Target, a transcriptional regulator from Cytophagales (possibly one domain of it): MKIEEALKTNKFKSDQHKAMINIMFTASWLRNKVVGKLKCYGISQEQYNVLRILRGSYPTPLCAKDITDRMIDKNSNTTRIMDKLIVKKYINKWRGEVDRREVNISITDSGLDLLKEIDEIEAINKPNYLNLSDTESVLLSTLLDKLREEKRD
Starting binder, an 84-residue minibinder: QLEEVLEYVDDQIDDRFADPPDELREALMDFFEQLYKFKQGEDEKKFEKAKKKVQDLLDEYKKFEFNHFQLKFDFKFFLEDLNQ

Co-folded model of the target and the binder:
């Protein structure tokens, strides 16, 4: 479905403006596609993202700032997301021994097992998730990175 | 099953809104509760009232135009995801 059709408009200020709106729409579309796959595991997309970040640093714990800095969507309620993961026993949180104000966060064995289960299913049942070639995917990634670069002058 | 739906909705709010006004969270939770009950055969009036309150609150955030587009896209996909 073309962006004009999805938003029921063809009035865009520029090609850059149209691309900006299309990026935002596509991000929401992708989030909702991923959410459906994670629902049966009882976790949200950002809960899943936190677990993946912590697994990537395992066994080294991270602080809340480290996790927030690595999140794709910085508008998420990271504190509530982590609190829910603690209730589910997928992560631990404890104070630092040297600086008692420091908070350390790590993934549990239960959290690692959950990620292994998700990884095994995705590896076995890999759909053609995006309608993009490898070449098109590399180009899109490059353009998105360029878009976020600060302009000089 | 209502508890599971509401837990799911609460997770989706946390994923999308870093610090939503308490009123918006409450309205979204009520909307999805009334949608669930309406699909179980309950009165449409409560569902429509809850829907209107969410729409009114989302319109109040239009002063943050960029965030307003993101909210509308997320809200639309909320509804589509729940229908699965």
């Amino acid at each position: 479905m073309k962006i004009e059709e999805a938003l029921k408009t063809n009035k865009f200020k520029s090609d850059q403006h149209k691309a900006m709106i299309n990026i935002m729409f596509t991000a929401s579309w992708l989030r909702n596609k991923v959410v459906g796959k994670l629902k049966c595991y009882g976790i949200s997309q950002e809960q899943y993202n936190v677990l993946r970040i912590l697994r990537g640093s395992y066994p080294t714990p991270l602080c809340a700032k480290d996790i927030t800095d690595r999140m794709i969507d910085k508008n998420s309620n990271t504190t509530r997301i982590m609190d829910k993961l603690i209730v589910k026993k997928y992560i631990n949180k404890w104070r630092g021994e040297v600086d008692r104000r420091e908070v350390n966060i790590s993934i549990t064995d239960s959290g690692l097992d959950l990620l292994k289960e998700i990884d095994e299913i995705e590896a076995i049942n890999k759909p053609n998730y995006l309608n993009l070639s490898d070449t098109e995917s590399v180009l899109l990634s490059t353009l998105l990175d360029k878009l976020r670069e600060e302009k000089r002058d | 099953q209502l508890e599971e739906v509401l837990e799911y909705v609460d997770d989706q709010i946390d994923d999308r809104f870093a610090d939503p006004p308490d009123e918006l969270r409450e309205a979204l939770m009520d909307f999805f509760e009334q949608l669930y009950k309406f699909k179980q055969g309950e009165d449409e009036k409560k569902f429509e009232k809850a829907k209107k309150k969410v729409q009114d609150l989302l319109d109040e955030y239009k002063k943050f135009e960029f965030n307003h587009f993101q909210l509308k896209f997320d809200f639309k996909f909320f509804l589509e995801d729940l229908n699965q």

Whether any of these designs really binds is unknown: structures and outcomes alike were computed from models of the interface, and nothing was measured at the bench.

The modelled site on the target is mostly helical, with one loop at its edge, and it has three parts. The first is a greasy patch made of the target's L7, M20, I21, M24, F25 and W29, with S28 and N32 beside it. The second is basic: R80 and K84 on one side, R31 and K39 on the other. The third is polar, made of S44, E46 and Q47 plus the loop from D73 to N77.

The starting binder met this site with two helices. On helix 1, D10, D11 and D14 formed salt bridges with the target's R80 and K84, while D15 hydrogen-bonded around S44 to E46. On helix 4, F69, F73 and F77 covered the greasy patch. Between helices 1 and 2, the binder's A18 sat against the target's N75. Each candidate below changed three positions at once and was compared with the parent sequence, meaning the best design so far.

### Candidate 1: positions 12, 69 and 81

Applied to this binder, Q to R at position 12, F to A at position 69 and D to E at position 81 are together predicted to be detrimental to binding the target. The parent sequence stayed as it was. Before the change, the binder's F69 packed against the target's M24, while Q12 and D81 only grazed their neighbours. The new side chains could not be placed reliably, so their contacts are unknown. A plausible reason is that alanine is too small to replace the greasy surface phenylalanine offered M24.

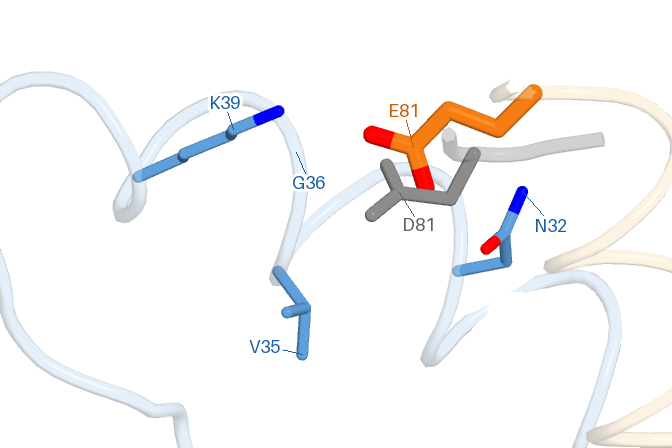
Close-up of D to E at position 81, old side chain gray and new one orange, with the target's N32, V35, G36 and K39 in blue. Only one of the repeated predictions is pictured each time, with dashes for its possible hydrogen bonds; the text counts only contacts that most of the models share.

### Candidate 2: positions 8, 25 and 73

Next to the parent sequence, the variant with Y to D at position 8, R to E at position 25 and F to V at position 73 is predicted to bind the target far worse. It was not carried forward. The binder's Y8 had packed on V35 and K39, R25 had rested on R80 despite the matching charge, and F73 had sat among L7, I21, M24 and F25. The model gave no trustworthy placement for the replacements. Valine's smaller surface probably fills that greasy patch less well, though the other two edits may share the blame.

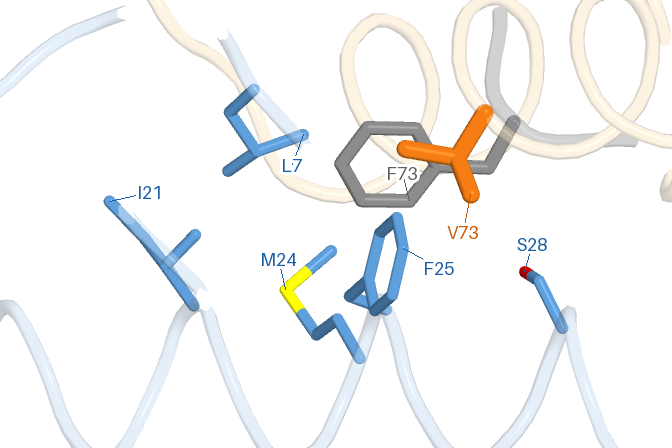
Close-up of F to V at position 73, with the target's L7, I21, M24, F25 and S28.

### Candidate 3: positions 17, 18 and 66

Basically, F to W at position 17, A to E at position 18 and F to M at position 66 push predicted binding downward. The parent sequence was kept. A18 was the main contact here: its backbone hydrogen-bonded with the backbone of the target's N75 and also bonded to N77. F17 merely brushed that loop, and F66 had no steady contact. Where the new side chains settle is uncertain, so the contacts don't show which replacement did the harm.

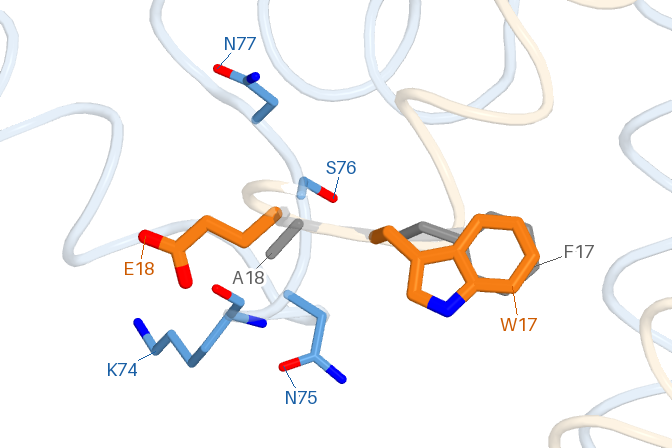
Close-up of A to E at position 18 and F to W at position 17, with the target's K74, N75, S76 and N77.

### Candidate 4: positions 15, 16 and 18

D to A at position 15, R to Q at position 16 and A to K at position 18 are, relative to the parent sequence, likely detrimental to binding the target, according to the model. Nothing was carried forward. D15 had hydrogen bonds to S44 and to the backbone of Q45 and E46, and R16 lay against the target's R31, positive beside positive. Removing that like charge might have been expected to help, yet the prediction went the other way. With no dependable positions for the new side chains, the cause stays open.

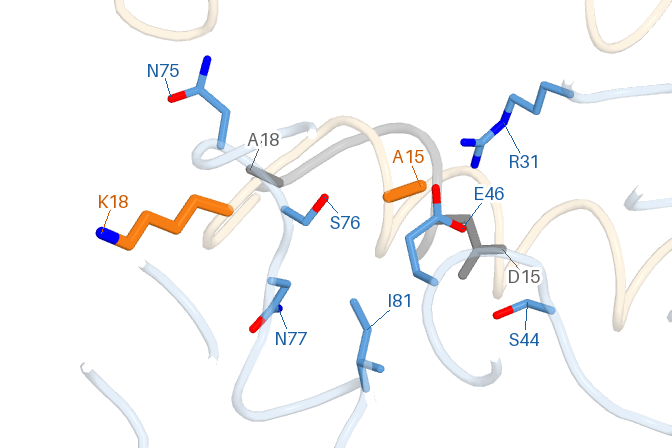
Close-up of D to A at position 15 and A to K at position 18, with the target's R31, S44, E46, N75, S76, N77 and I81.

### Candidate 5: positions 18, 69 and 78

Applied to this binder, A to K at position 18, F to M at position 69 and F to Y at position 78 are together predicted to be beneficial for binding the target. All three became part of the parent sequence. K18 kept the backbone hydrogen bond with N75 but lost the one to N77. M69 still covered M24, and Y78 moved from grazing N32 to packing on K39. Elsewhere, the binder's Q12 and D15 both picked up polar contacts with R31, and K76 came to rest on F25, while Q70 lost its hydrogen bond to S28. The new partners for R31 may account for part of the gain, but no single edit can be credited.

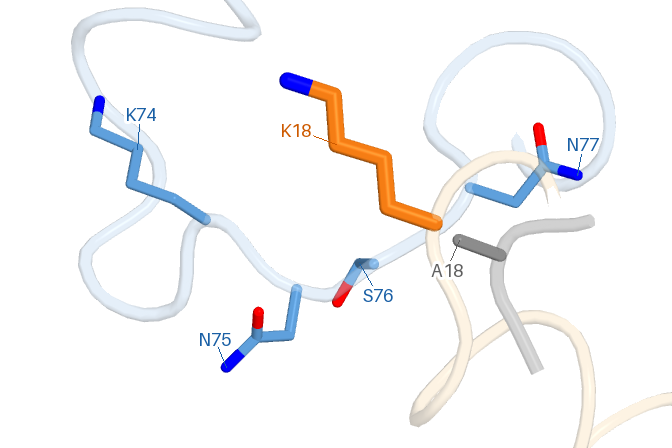
Close-up of A to K at position 18, with the target's K74, N75, S76 and N77.

### Candidate 6: positions 12, 16 and 66

Next to the parent sequence, the variant with Q to E at position 12, R to Q at position 16 and F to M at position 66 is predicted to bind the target far worse. The parent sequence did not change. In it, Q12 hydrogen-bonded to R31, R16 sat near that same arginine, and F66 packed on M24. On charge alone, a glutamate near R31 looks sensible, so the size of the drop is surprising. The replacements had no reliable placement, and the contacts offer no explanation.

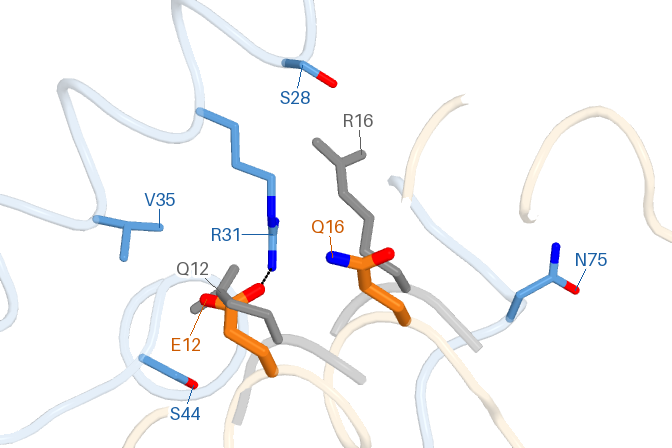
Close-up of R to Q at position 16 and Q to E at position 12, with the target's S28, R31, V35, S44 and N75.

### Candidate 7: positions 12, 16 and 73

Basically, Q to K at position 12, R to P at position 16 and F to R at position 73 push predicted binding sharply downward. None was kept. The binder's F73 had been buried against L7, I21, M24 and F25, and Q12 had held R31 through a hydrogen bond. The variant's own contacts could not be read with any certainty. The likeliest problem is a charged arginine facing a greasy patch, although lysine near R31 and proline within a helix are also poor prospects.

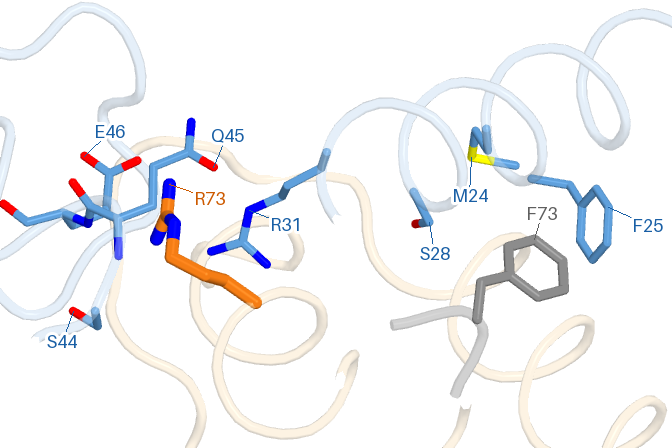
Close-up of F to R at position 73, the variant laid onto the earlier design's pose, with the target's M24, F25, S28, R31, S44, Q45 and E46.

### Candidate 8: positions 18, 69 and 77

K to R at position 18, M to A at position 69 and F to H at position 77 are, relative to the parent sequence, likely strongly detrimental to binding the target, the model suggests. The parent sequence stood. M69 had packed on M24, and F77 had covered F25, S28, W29 and N32. K18 had kept its backbone bond with N75. The new arrangement was too uncertain to read. Both helix 4 edits reduce greasy surface, which probably suits this patch badly.

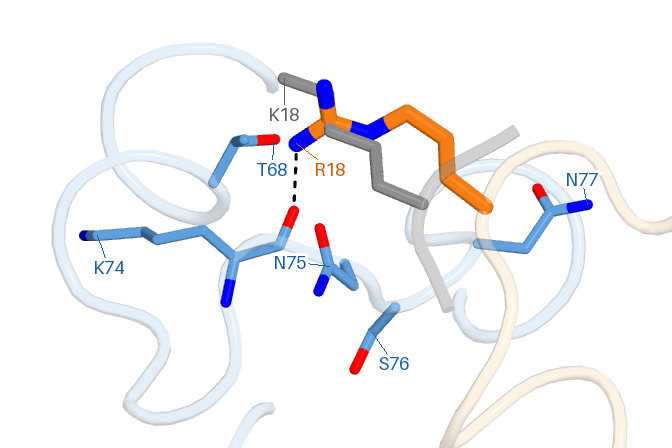
Close-up of K to R at position 18, with the target's T68, K74, N75, S76 and N77.

### Candidate 9: positions 15, 17 and 19

Applied to this binder, D to E at position 15, F to N at position 17 and D to L at position 19 are together predicted to be strongly detrimental to binding the target. The parent sequence was retained. D15 was busy there, with a salt bridge to R31, hydrogen bonds around S44 to E46, and a backbone bond to S76. F17 and D19 only skimmed the loop. Glutamate keeps the negative charge, so lost charge at 15 can't be the reason. Without a dependable placement, the contacts leave the result unexplained.

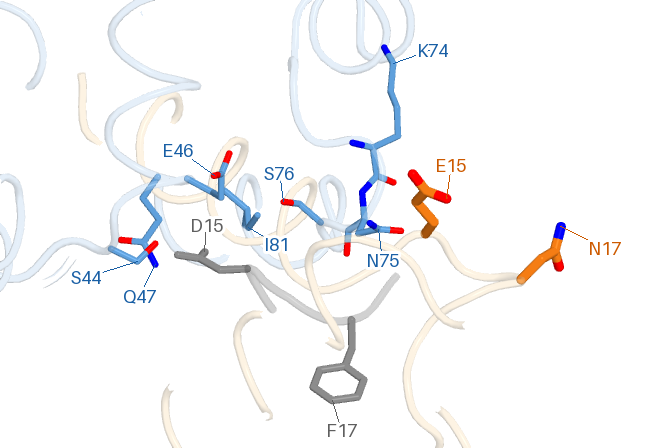
Close-up of D to E at position 15 and F to N at position 17, the variant laid onto the earlier design's pose, with the target's S44, E46, Q47, K74, N75, S76 and I81.

### Candidate 10: positions 15, 31 and 66

Next to the parent sequence, the variant with D to A at position 15, F to Y at position 31 and F to M at position 66 is predicted to bind the target better. All three were carried forward. A15 gave up the salt bridge to R31 and the side-chain hydrogen bonds, keeping its packing on E46 and its backbone bond to S76. M66 now reached both M20 and M24, where phenylalanine had touched only M24. Position 31 had no steady contact before or after. Q70 gained hydrogen bonds to S28 and to the backbone of M24, Y8 packed on V35 again, and Y78 let go of K39. Better greasy cover from M66 may have outweighed the lost polar contacts, but the edits came together.

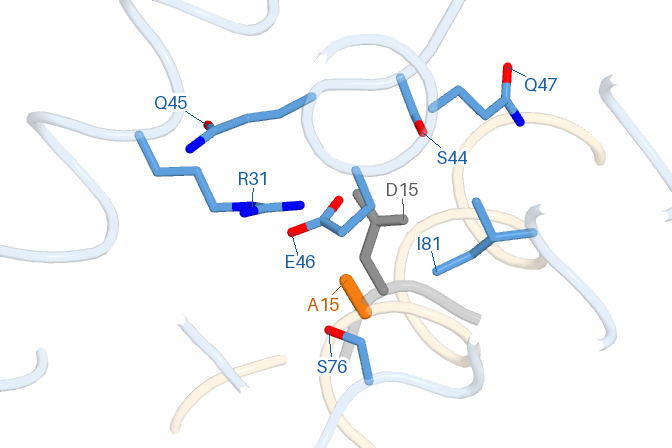
Close-up of D to A at position 15, with the target's R31, S44, Q45, E46, Q47, S76 and I81.

### Candidate 11: positions 11, 12 and 14

Basically, D to Q at position 11, Q to M at position 12 and D to Q at position 14 push predicted binding sharply downward. The parent sequence stayed in place. D11 had a salt bridge with K84 and a hydrogen bond to Q47; Q11 only brushed S44. Q14 kept the backbone bond with N77 and the packing on R80, but lost the salt bridges with R80 and K84. M12 packed on R31 without the former hydrogen bond, and the binder's R25 came off R80. Losing two negative charges opposite a basic pair is the probable cause.

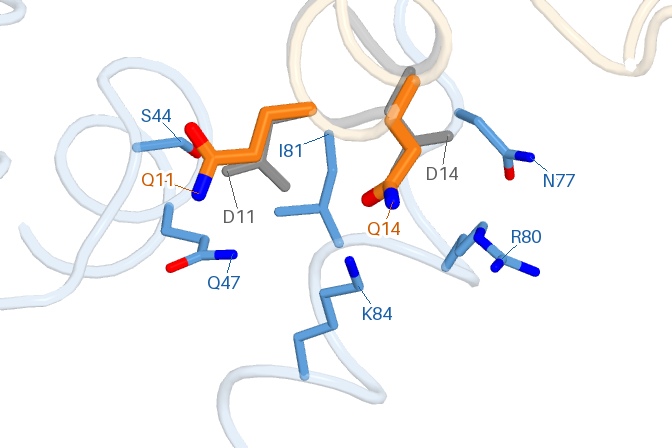
Close-up of D to Q at positions 14 and 11, with the target's S44, Q47, N77, R80, I81 and K84.

### Candidate 12: positions 12, 16 and 76

Q to E at position 12, R to H at position 16 and K to M at position 76 are, relative to the parent sequence, likely beneficial for binding the target, by the model's reckoning. They joined the parent sequence. E12 turned a hydrogen bond with R31 into a salt bridge, at the price of sitting near the like-charged E46. H16 only grazed R31, D73 and N75, where arginine had placed a positive charge close to R31. M76 stayed on F25, and the binder's D74 gained a salt bridge with R31. A friendlier charge balance around R31 would fit the gain, though the share of each edit is unknown.

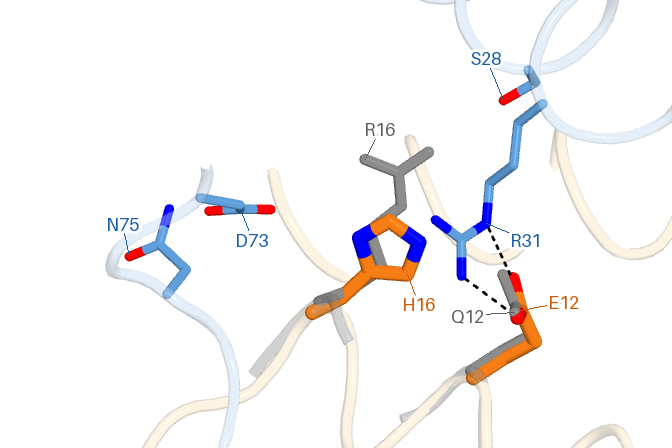
Close-up of R to H at position 16 and Q to E at position 12, with the target's S28, R31, D73 and N75.

### Candidate 13: positions 10, 18 and 70

Applied to this binder, D to N at position 10, K to H at position 18 and Q to Y at position 70 are together predicted to be strongly detrimental to binding the target. The parent sequence was unchanged. N10 lost the salt bridges with R80 and K84 and barely met either. Y70 still packed on M24, but the hydrogen bonds to S28 and to the backbone of M24 were gone. H18 held N75 as before and even added a bond to the backbone of S76. Y8 and D11 also lost contacts. The missing charge at 10 and the missing polar contacts at 70 both probably hurt.

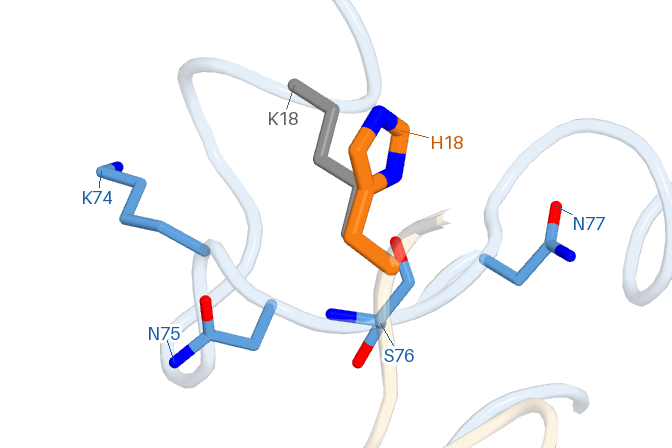
Close-up of K to H at position 18, with the target's K74, N75, S76 and N77.

### Candidate 14: positions 25, 44 and 60

Next to the parent sequence, the variant with R to F at position 25 and E to K at positions 44 and 60 is predicted to bind the target about equally well. It was not carried forward. The binder's F25 packed on the target's R80 just as R25 had, without the like charge, and D14 added packing on I81. Positions 44 and 60 had no steady contact in either version. Apparently the packing on R80 matters more here than the charge that supplies it.

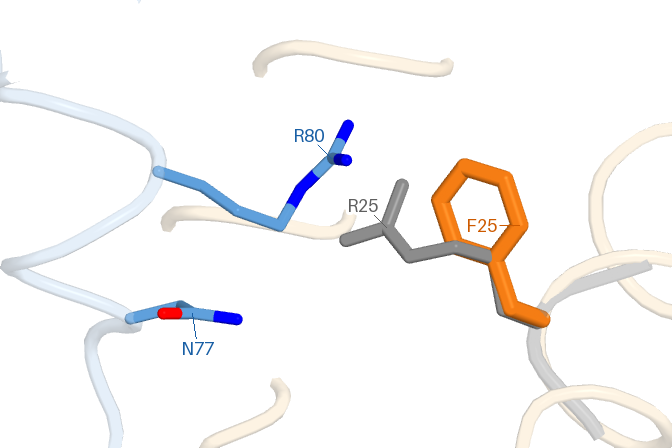
Close-up of R to F at position 25, with the target's N77 and R80.

### Candidate 15: positions 22, 59 and 63

Basically, D to K at positions 22 and 59 and K to Q at position 63 push predicted binding nowhere. The parent sequence was left alone. None of the three positions had a steady contact with the target before or after. The one shift was that the binder's R25 came near K84, positive beside positive. Side chains this far from the interface would be expected to have little effect on it.

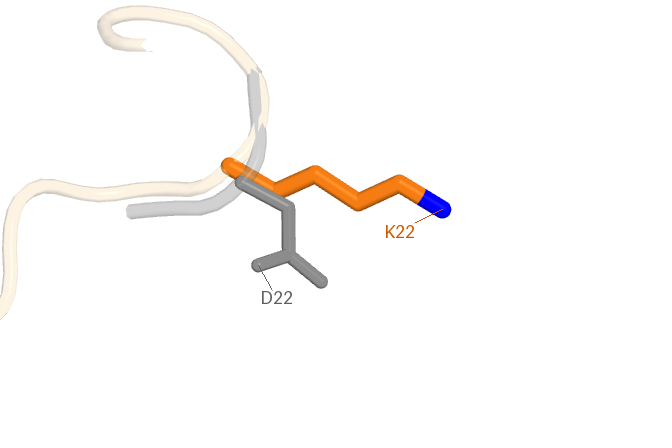
Close-up of D to K at position 22, where no target residue is close enough to be drawn.

### Candidate 16: positions 18, 76 and 78

K to A at position 18, M to R at position 76 and Y to F at position 78 are, relative to the parent sequence, likely strongly detrimental to binding the target, again as a prediction. None was adopted. A18 kept its contacts with N75 and regained a backbone bond to N77, and F78 grazed N32 as tyrosine had. The clear change was at 76, where arginine left the target's F25 and hydrogen-bonded to the backbone of A6 instead. Losing the packing on F25 is the likeliest reason.

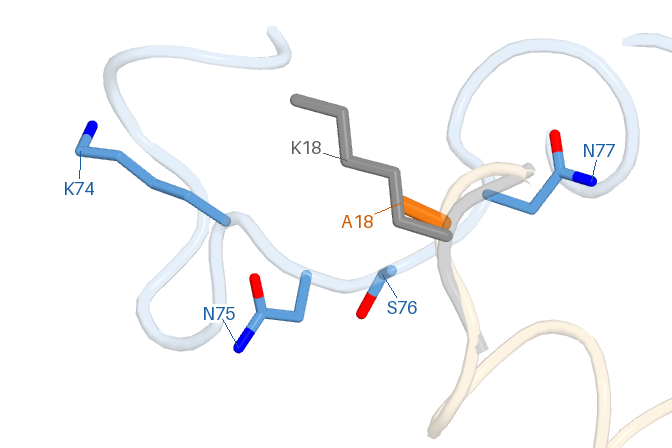
Close-up of K to A at position 18, with the target's K74, N75, S76 and N77.

### Candidate 17: positions 10, 18 and 81

Applied to this binder, D to E at position 10, K to Q at position 18 and D to Y at position 81 are together predicted to be strongly detrimental to binding the target. The parent sequence held. E10 kept both salt bridges, and Q18 kept its contacts with N75. Y81 swapped D81's hydrogen bond to N32 for packing on G36 and K39, E4 packed on K39, and D14 lost its salt bridge with K84. Those losses may contribute, but they look small beside so large a predicted drop.

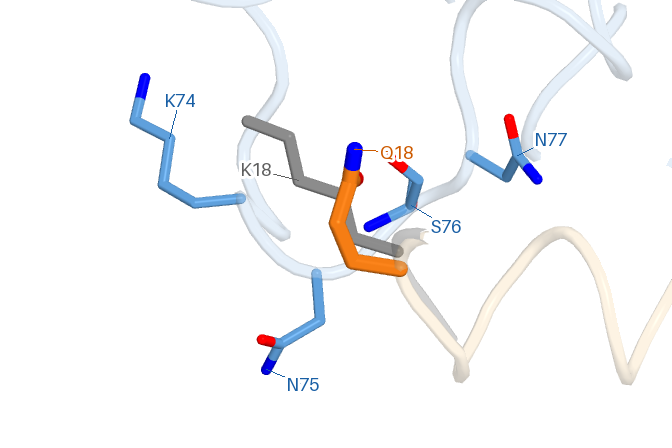
Close-up of K to Q at position 18, with the target's K74, N75, S76 and N77.

### Candidate 18: positions 18, 77 and 78

Next to the parent sequence, the variant with K to H at position 18, F to W at position 77 and Y to H at position 78 is predicted to bind the target far worse. The parent sequence was kept. W77 touched the same F25, S28, W29 and N32 as phenylalanine had, H18 matched lysine's contacts, and H78 still only grazed N32. The one recorded loss was Q70's backbone bond to S28. Tryptophan's extra bulk may fit less well, but the contacts explain little of this.

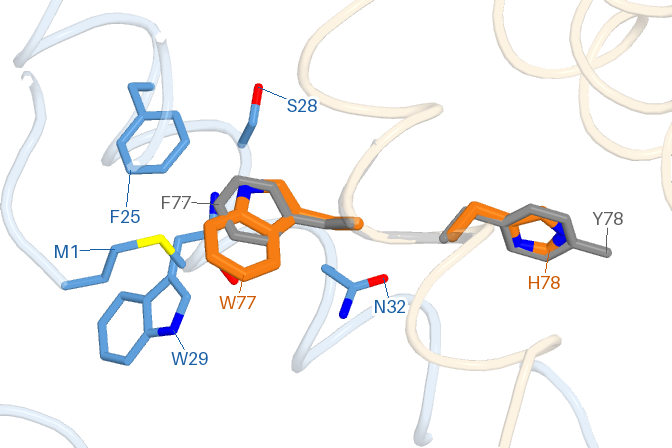
Close-up of F to W at position 77 and Y to H at position 78, with the target's M1, F25, S28, W29 and N32.

### Where it ended, and what this target wants

The best design overall is the parent sequence left by candidate 12, predicted to bind far better than the starting binder: QLEEVLEYVDDEIDAHFKDPPDELREALMDYFEQLYKFKQGEDEKKFEKAKKKVQDLLDEYKKFEMNHMQLKFDFMFYLEDLNQ

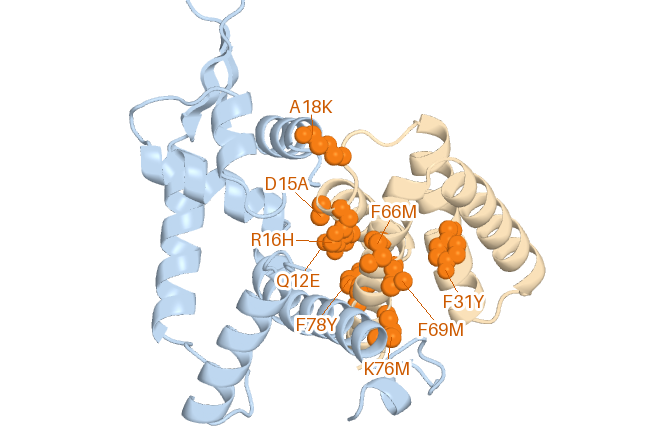
The whole final complex, target pale blue and binder pale orange, with the side chains that differ from the start as orange spheres.

The predictions favor greasy side chains on the binder's helix 4, facing the target's M20, M24, F25 and W29. Phenylalanine suits 73 and 77, where every replacement tried came in a losing set. Methionine serves well at 66, 69 and 76. Avoid charge at 73, arginine at 76, and shrinking 69 to alanine. Glutamine at 70 is worth keeping for its hydrogen bonds to the target's S28 and M24.

On helix 1, they favor aspartate at 10, 11 and 14, opposite R80 and K84. Neutral versions lost those salt bridges and ranked far worse, always in company. Glutamate at 10 kept its salt bridges but also sat in a losing set.

Near the target's R31, an acid at 12 makes sense, and D74 adds to it. Still, glutamate at 12 lost in one combination and won in another, so its partners matter. Position 16 is less clear: histidine came with a gain, glutamine and proline with losses. Alanine at 15 also went both ways.

Position 18 holds N75 largely through its backbone, whichever side chain was modelled with confidence. Lysine is in the best design, but its replacements were never tested alone. Positions 22, 44, 59, 60 and 63 look free to change, and 25 accepted phenylalanine in place of arginine.